Antibody Fv variants against the RimM PRC barrel domain

The target is the PRC barrel domain of ribosome maturation factor RimM from Hyphomonas neptunium.

Target sequence: EDEFYFEDLIGMPVYTVGEEPEARVRAVQNFGSGDLLEIEIPGAPATIYVPLTRADVPVIDMAAHRIVIPELSLW

Starting heavy chain (HC) and light chain (LC), each numbered sequentially: VH: EVQLLESGGRLVQPGGSLTLSCAASGFTLSDNGMSWLRQAPGKGLEWVSGINWYRGSTYYAASVKGRFTISRDNSKNTLYLQMNSLTADDTAVYYCAKKSVGETVQSGFEYWGQGTLVTVSS VL: DIQMTQSPSTLSASVGDRVNITCRASQSVIIFLAWYQQKPGKAPKFLMYKASDLHTGVPSRFSGSGSGTEFTLTISSLQPDDFATYYCQHTYKKTFTFGQGTKVEIK

Modelled complex:
């Protein structure tokens, strides 16, 4: 879609299927195998790393302030 | 001190059913990722089923999906595995395990019980 | 599901040897790989996560490396306590499959 800087993703709300955000982006990380979103979910004991790919993050809408990650339970 | 104690393993006929229990102490079960794993005699480890902190979502290995149900009773801090339609391939020591609480939930299983033996034989 | 394949299946070694165990994934698990040690009649012991991060209390002779689809557990100088079976497991996302195991035996 539109170009964005990774810093602009930090703090963005994360959705699955509903109208309510279920999480937020805490950071963008890279451990040598590609970029990852570090996702903070309320109530979780720790964060989840999700690959920043169209397969795992099909929607990044900067204008709507909305990121969609359909499968948040990647434990 | 985290402790996990499995119980309920016994001899069952093929096609039978069995419920395993895992009593947890030293942590709140519902705040953590929990799984059942198994090891057939002389074989390797196999992940069977998990339940996580996120909405209590449940997950199953293909080999048990539709036959096994993981659940928990938060008031008893106890994890369960309901096993139906058992076959000889389900014979194993079953372990209850808690995921590590580190910087990410994508970690391994830090705490394991001592296991309970399920034998499926006619 | 992501399949994990370990090699070798069995490894004979002496105290003091450097030991390497390989784990391959059928698709990338990035760095989300754990290692376990298991002795007969005991539950597995957690060794390592994120491919290379040692769990608390694990001796520094254990190290891990790799990313993507290929990972290695190394024991730099094998000790008597290290004769055991070792398992890898991906921790990337659900259906957390294990390798078949590598038994490290006394030569």
């Amino acid at each position: 879609e539109d170009e964005f800087y990774f810093e602009d993703l930090i703090g963005m709300p994360v959705y699955t299927v509903g109208e309510e955000p279920e999480a937020r982006v805490r950071a963008v990380q890279n451990f040598g195998s590609g970029d990852l979103l570090e996702i903070e979910i309320p109530g979780a004991p720790a964060t989840i790393y999700v690959p920043l790919t169209r397969a795992d993050v099909p929607v990044i809408d900067m204008a709507a302030h909305r990121i969609v990650i359909p499968e948040l339970s990647l434990w | 001190e985290v402790q996990l104690l499995e119980s309920g393993g016994r001899l069952v006929q093929p096609g039978g059913s069995l419920t395993l229990s895992c009593a947890a102490s030293g942590f709140t079960l519902s705040d953590n990722g929990m799984s059942w794993l198994r090891q057939a005699p002389g074989k390797g480890l196999e992940w069977v089923s998990g339940i996580n902190w996120y909405r209590g979502s449940t997950y199953y290995a293909a080999s048990v999906k539709g036959r096994f149900t993981i659940s928990r009773d938060n008031s008893k801090n106890t994890l369960y595995l309901q096993m139906n339609s058992l076959t000889a391939d389900d014979t194993a020591v079953y372990y209850c395990a808690k995921k590590s609480v580190g910087e990410t939930v994508q970690s391994g299983f830090e705490y394991w019980g001592q296991g309970t033996l399920v034998t499926v034989s006619s | 599901d992501i399949q994990m394949t370990q090699s070798p299946s069995t490894l004979s070694a002496s105290v003091g040897d450097r030991v390497n165990i390989t784990c391959r994934a059928s698709q990338s698990v990035i760095i989300f790989l754990a290692w376990y040690q298991q002795k007969p009649g005991k539950a597995p012991k957690f060794l390592m996560y994120k491919a290379s991060d040692l769990h608390t209390g694990v001796p520094s002779r254990f190290s891990g490396s790799g990313s993507g689809t290929e990972f290695t557990l190394t024991i730099s100088s094998l000790q008597p306590d290290d004769f055991a079976t070792y398992y890898c497991q991906h921790t990337y996302k659900k259906t957390f499959t294990f390798g078949q195991g590598t038994k490290v035996e006394i030569k």

All structures and binding effects described here are computed, not measured.

The first variant combines HC R55→F and LC I31→S. In the starting design, the initial incumbent, R55 forms a salt bridge with target E22 and I31 rests against target F31. Predicted affinity decreases. HC F55 still meets E22 but offers no charge, while LC S31 has no stable contact. Placing a nonpolar ring beside a carboxylate could be costly, as could uncovering the target's phenylalanine.

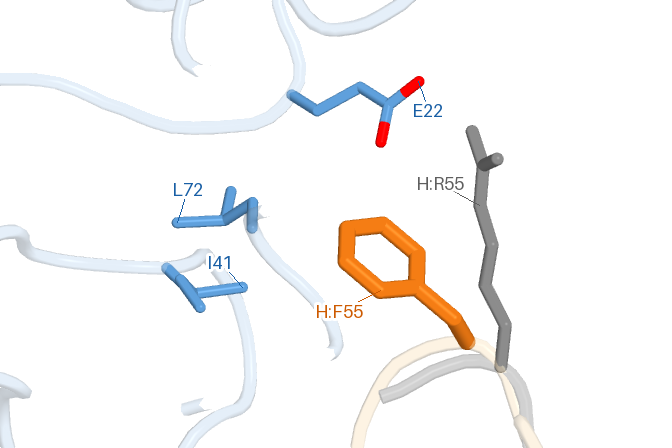
HC R55→F near target E22, I41 and L72, with the old side chain gray, the new one orange and target residues blue. Dashes in these pictures mark polar contacts in a single prediction; some don't hold up in repeat predictions, and the text doesn't count them.

Next come HC Y54→F and LC F96→L. Y54, in CDR-H2, hydrogen-bonds to target E22 and lies against I41, L72 and S73; F96 has no lasting target contact. Predicted binding is essentially unchanged, and the incumbent stays. HC F54 touches the same residues without the hydrogen bond, and LC L96 remains uninvolved. The ring at HC 54 probably matters more than its hydroxyl.

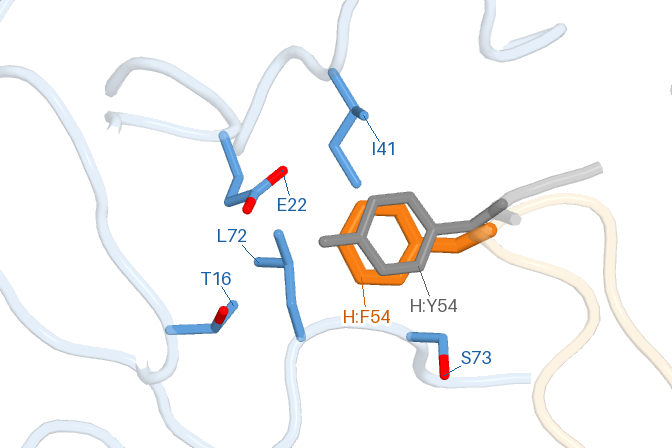
HC Y54→F with target E22, I41, L72 and S73.

LC I30→Y and LC Y92→Q replace an isoleucine touching target S33 and L36 and a tyrosine touching target P51. Predicted affinity increases, making this the incumbent. LC Y30 keeps the isoleucine's partners and extends to G34 and P51, while LC Q92 meets target W75. HC Y59 also gains contact with target L74. A broad ring plausibly suits the small and nonpolar residues around LC 30, though the mutations are not tested separately.

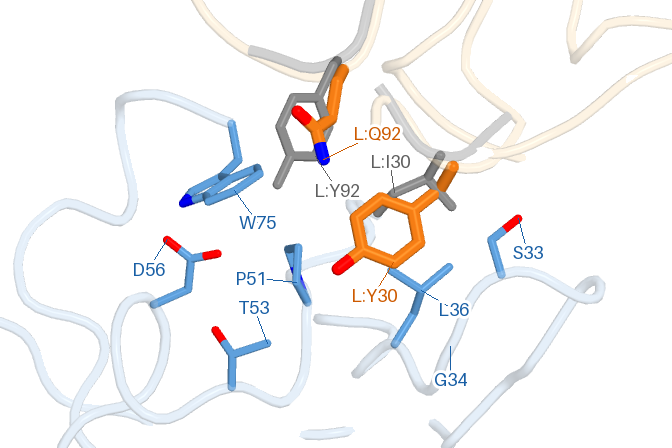
LC I30→Y and Y92→Q with target S33, G34, L36, P51 and W75.

HC V105→I is paired with the reversal LC Y30→I. V105, in CDR-H3, touches target P45, A46 and I48 and bonds backbone to backbone with T47; Y30 covers target S33, G34, L36 and P51. Computed binding goes down. HC I105 preserves the valine's contacts, whereas LC I30 reaches only L36 and P51. Uncovering S33 and G34 is the likelier cause.

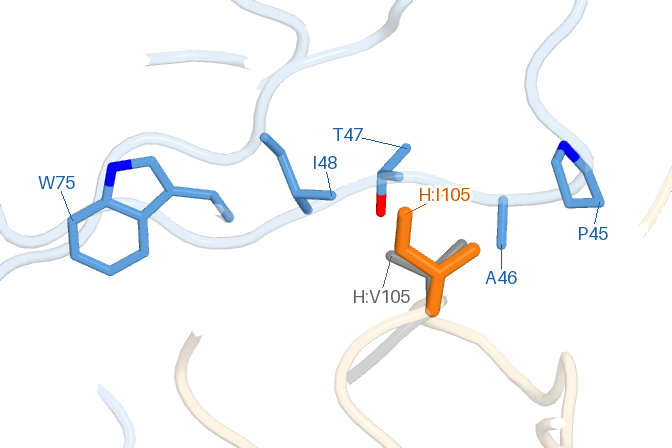
HC V105→I with target P45, A46, T47 and I48.

HC W53→L and LC Y30→K remove two aromatics, the tryptophan beside target I41, A44 and P45 and the tyrosine spanning the S33 loop, L36 and P51. Predicted affinity is much lower. HC L53 loses I41, and HC V105 loses P45. LC K30 hydrogen-bonds to the S33 backbone but abandons G34, L36 and P51. A flexible, charged side chain is probably a poor cover for that patch, although the HC mutation may contribute.

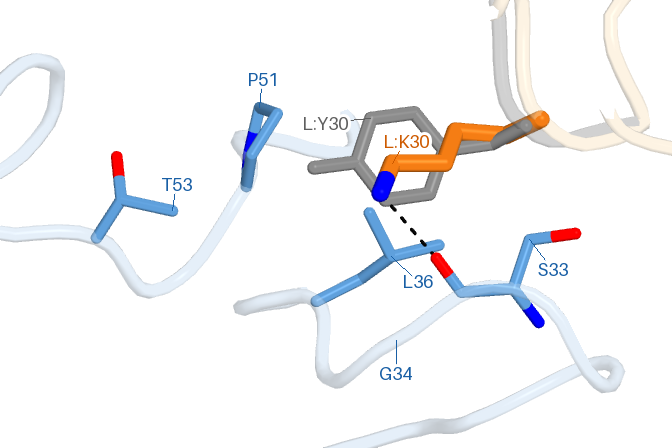
LC Y30→K with target S33, G34, L36 and P51.

In LC I31→W with LC K93→R, the original residues touch target F31 and W75, respectively. Predicted binding is reduced. Both contacts survive, and LC W31 adds target S33 while LC R93 adds a salt bridge to target E71. These gains do not explain the decline; the bulky tryptophan may simply fit poorly.

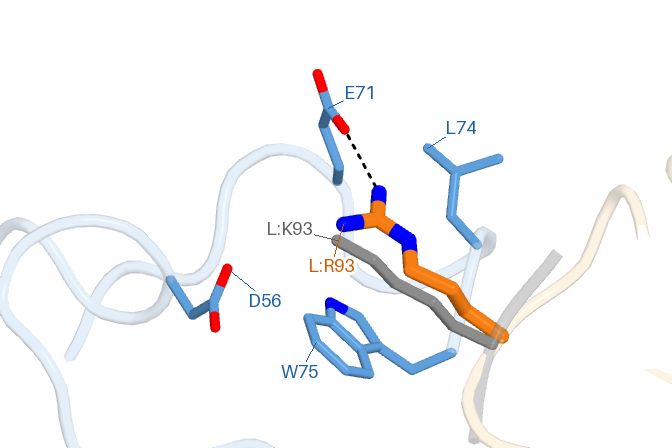
LC K93→R with target D56, E71, L74 and W75.

The following variant carries HC Y54→W and LC K94→P. Y54 sits against target I41, L72 and S73 and bonds to E22; K94 touches target L74 and hydrogen-bonds to the backbones of L74 and W75. Predicted affinity is higher, and both mutations enter the incumbent. HC W54 keeps the same neighbors without the E22 bond, and LC P94 only grazes the target. Elsewhere, HC Y59 bonds to the L74 backbone and LC K93 pairs with target E71, while HC V105 leaves P45 and LC Q92 leaves W75. A larger ring over I41 and L72, a stiffer CDR-L3, or both could outweigh the lost bonds.

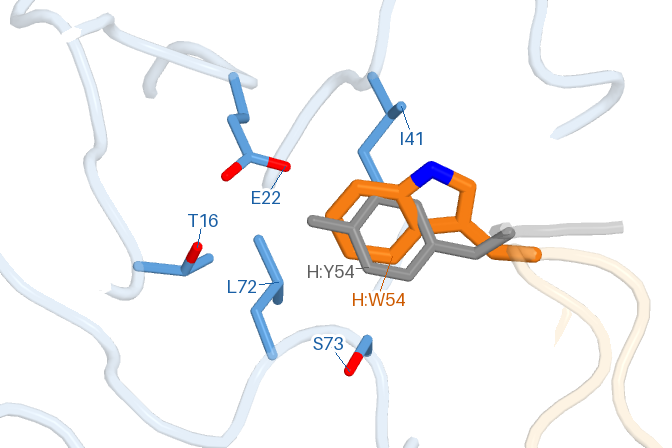
HC Y54→W with target E22, I41, L72 and S73.

HC W53→D comes with LC S28→N. W53 now contacts target I41 and A44, and S28 only brushes target S33. Computed binding goes up, so this variant becomes the incumbent. HC D53 has no persistent contact and HC V101 loses target P45, but LC N28 hydrogen-bonds to the S33 backbone. The longer amide may secure that loop, and the tryptophan appears dispensable in this setting.

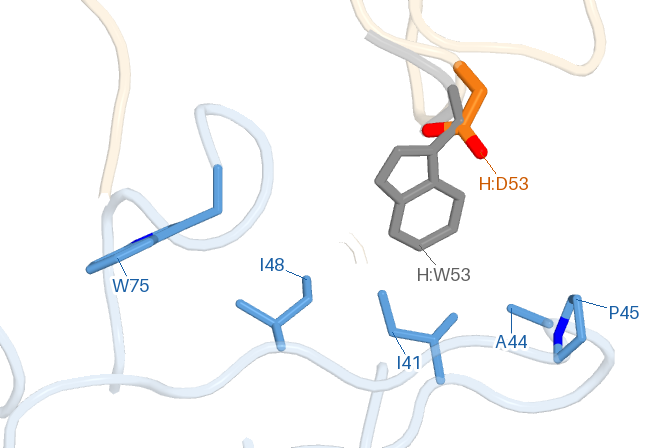
HC W53→D with target I41, A44, P45 and I48.

HC E103→R and LC I31→F alter a glutamate that holds target T47 through backbone hydrogen bonds and the isoleucine on target F31. Predicted affinity decreases sharply. HC R103 keeps those bonds and pairs with target E38, but also approaches the like charge of target R26. LC F31 spreads onto target L36 and Y49. The bond from HC N52 to the target W75 backbone disappears, as does the bridge from LC K93 to E71. Charge repulsion is a plausible cause, and so is excess bulk at LC 31.

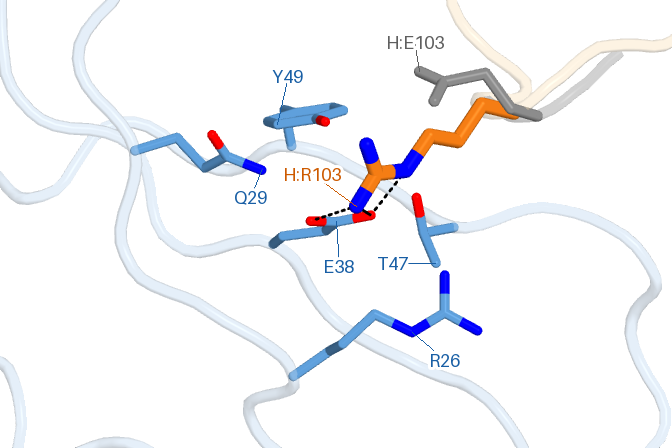
HC E103→R with target R26, E38, T47 and Y49.

HC R55→S is tested with LC K93→R. R55 pairs with target E22 and touches S73; K93 pairs with target D56 and E71 and touches W75. Predicted binding is about the same, leaving the incumbent in place. HC S55 trades the salt bridge for a bond to the S73 backbone, HC W54 gains contacts with target I48 and W75, and LC R93 mirrors the lysine. The E22 bridge therefore looks replaceable. The apparent tolerance of R93 also points toward LC I31→W as the liability in their earlier pairing.

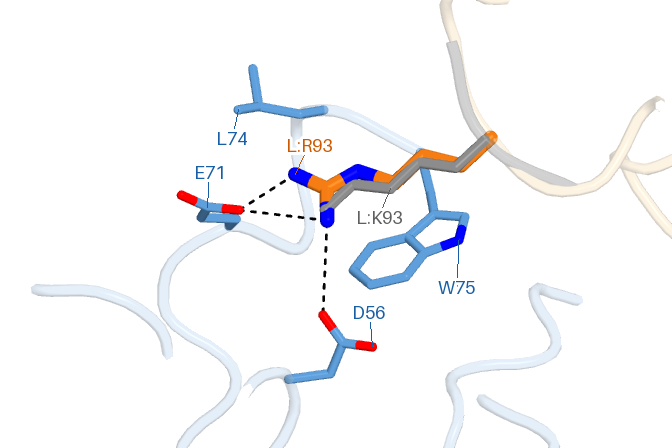
LC K93→R with target D56, E71, L74 and W75.

LC Y30→M and LC P94→V change the ring over target S33, G34, L36 and P51 and the proline at the edge of target L74. Predicted affinity is lower. LC M30 retains the tyrosine's partners, and LC V94 touches L74 and bonds to its backbone. However, HC N52, S57 and Y59 lose their bonds to the target backbone from S73 to W75, with Y59 shifting to S73. That disruption may be the cost, or methionine may cover the patch less snugly than a ring.

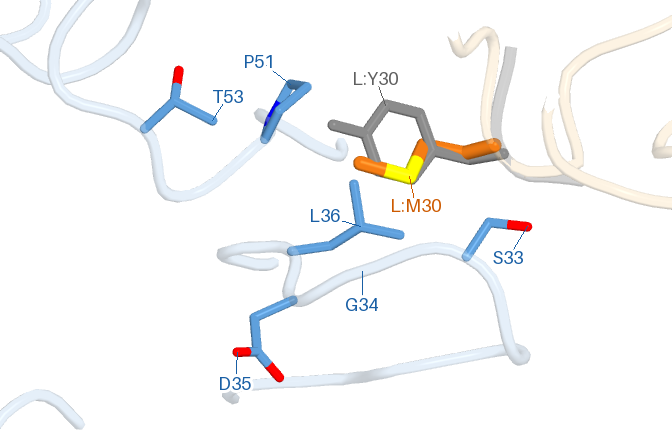
LC Y30→M with target S33, G34, L36 and P51.

Another variant joins HC S57→K to LC F32→Y. S57 hydrogen-bonds to the target S73 backbone, and F32 nestles against target L36 and Y49. Computed binding goes down steeply. HC K57 touches target L74 in place of the serine's bond, and HC Y59 loses its bond to the L74 backbone. LC Y32 keeps the same neighbors. The added hydroxyl may be unwelcome in a nonpolar spot, or the lysine may unsettle CDR-H2.

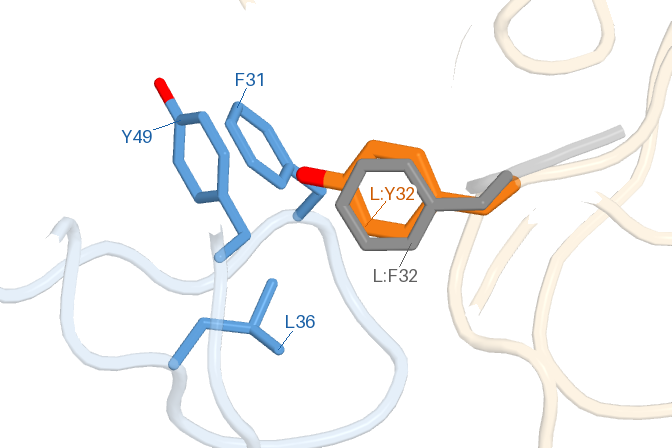
LC F32→Y with target F31, L36 and Y49.

HC S57→M and HC Y59→R replace residues that bond to the backbones of target S73 and L74, respectively, with Y59 also leaning on L74. Predicted binding shows no clear change, and the incumbent is retained. HC M57 lies against S73 and L74, while HC R59 makes only slight contact. Nonpolar contact from methionine may compensate for the lost bonds. This suggests that losing them does not by itself explain the previous variant.

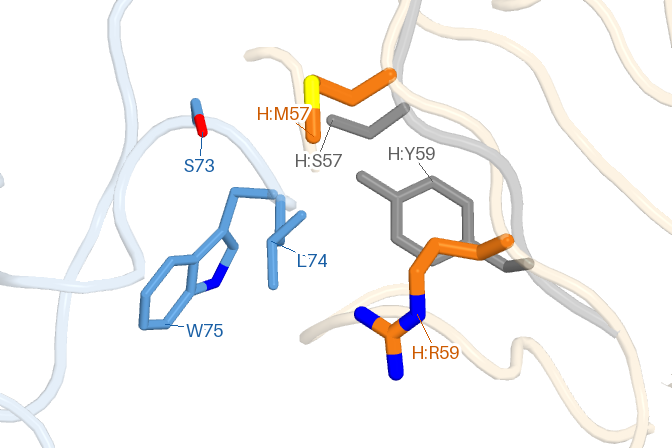
HC S57→M and Y59→R with target S73, L74 and W75.

HC E103→P and HC V105→P affect residues that both bond backbone to backbone with target T47, with V105 also touching I48. Predicted binding is reduced. Both prolines merely skim the target around T47, and their hydrogen bonds are gone. Proline has no backbone NH and restricts loop shape, which probably prevents CDR-H3 from pairing with this stretch.

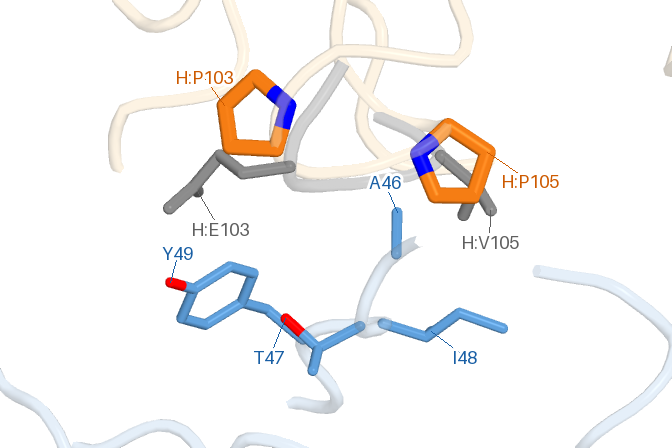
HC E103→P and V105→P with target A46, T47, I48 and Y49.

HC V105→T is combined with the reversal LC N28→S. V105 bonds to target T47 and touches I48, and N28 bonds to the target S33 backbone. Predicted affinity decreases. HC T105 keeps the backbone bond but loses I48, and LC S28 scarcely reaches S33. The links from HC N52 to target W75 and LC K93 to target E71 also vanish. A polar group beside I48 and the missing S33 bond are both credible causes.

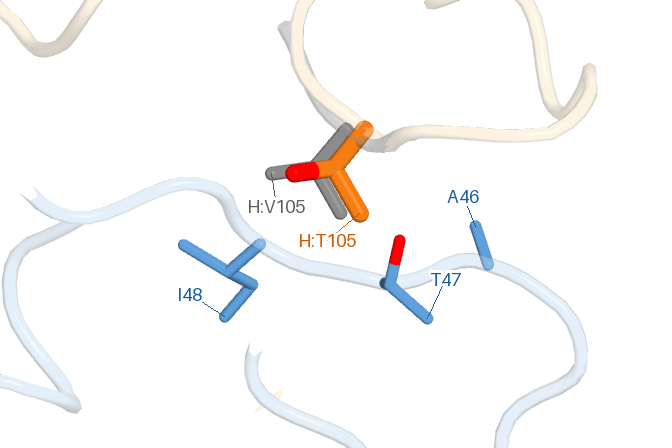
HC V105→T with target A46, T47 and I48.

The best design is the remaining incumbent, carrying HC W53→D and Y54→W with LC S28→N, I30→Y, Y92→Q and K94→P. Its predicted affinity is much higher than the starting design's, and its interface is modelled with confidence.

Final sequence: VH: EVQLLESGGRLVQPGGSLTLSCAASGFTLSDNGMSWLRQAPGKGLEWVSGINDWRGSTYYAASVKGRFTISRDNSKNTLYLQMNSLTADDTAVYYCAKKSVGETVQSGFEYWGQGTLVTVSS VL: DIQMTQSPSTLSASVGDRVNITCRASQNVYIFLAWYQQKPGKAPKFLMYKASDLHTGVPSRFSGSGSGTEFTLTISSLQPDDFATYYCQHTQKPTFTFGQGTKVEIK

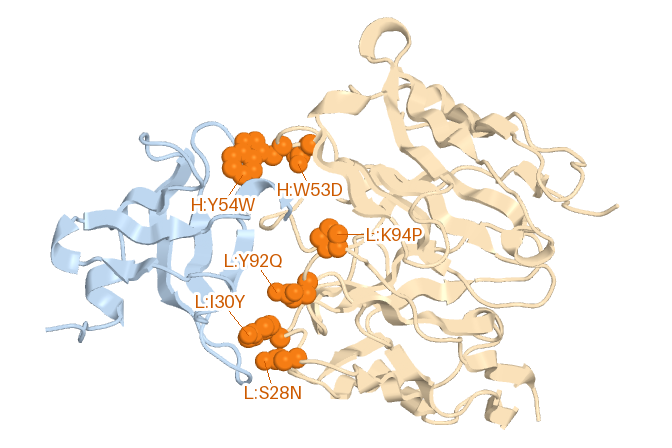
The final complex, with the target pale blue, the binder pale orange and side chains that differ from the start as orange spheres.

Because mutations come in pairs, preferences at single positions remain inferences. On the light chain, the predictions favor tyrosine at LC 30 over target S33, G34, L36 and P51, and asparagine at LC 28 reaching the S33 backbone. They also favor isoleucine at LC 31 against target F31, phenylalanine at LC 32 against L36 and Y49, and either lysine or arginine at LC 93 beside D56 and E71. Proline is preferred at LC 94 despite making little contact.

On the heavy chain, they favor an aromatic at HC 54, tryptophan in the best design, over target I41 and L72. HC 103 to 106 should keep their hydrogen bonds to target T47 and Y49, with a nonpolar residue at HC 105 against I48. HC 52, 55, 57 and 59 engage target S73 to W75, with some room for substitution at 55, 57 and 59.

The predictions argue against prolines at HC 103 and 105, arginine near target R26, a nonaromatic LC 30, and either serine or a large aromatic at LC 31. They also disfavor the pairing of HC K57 with LC Y32.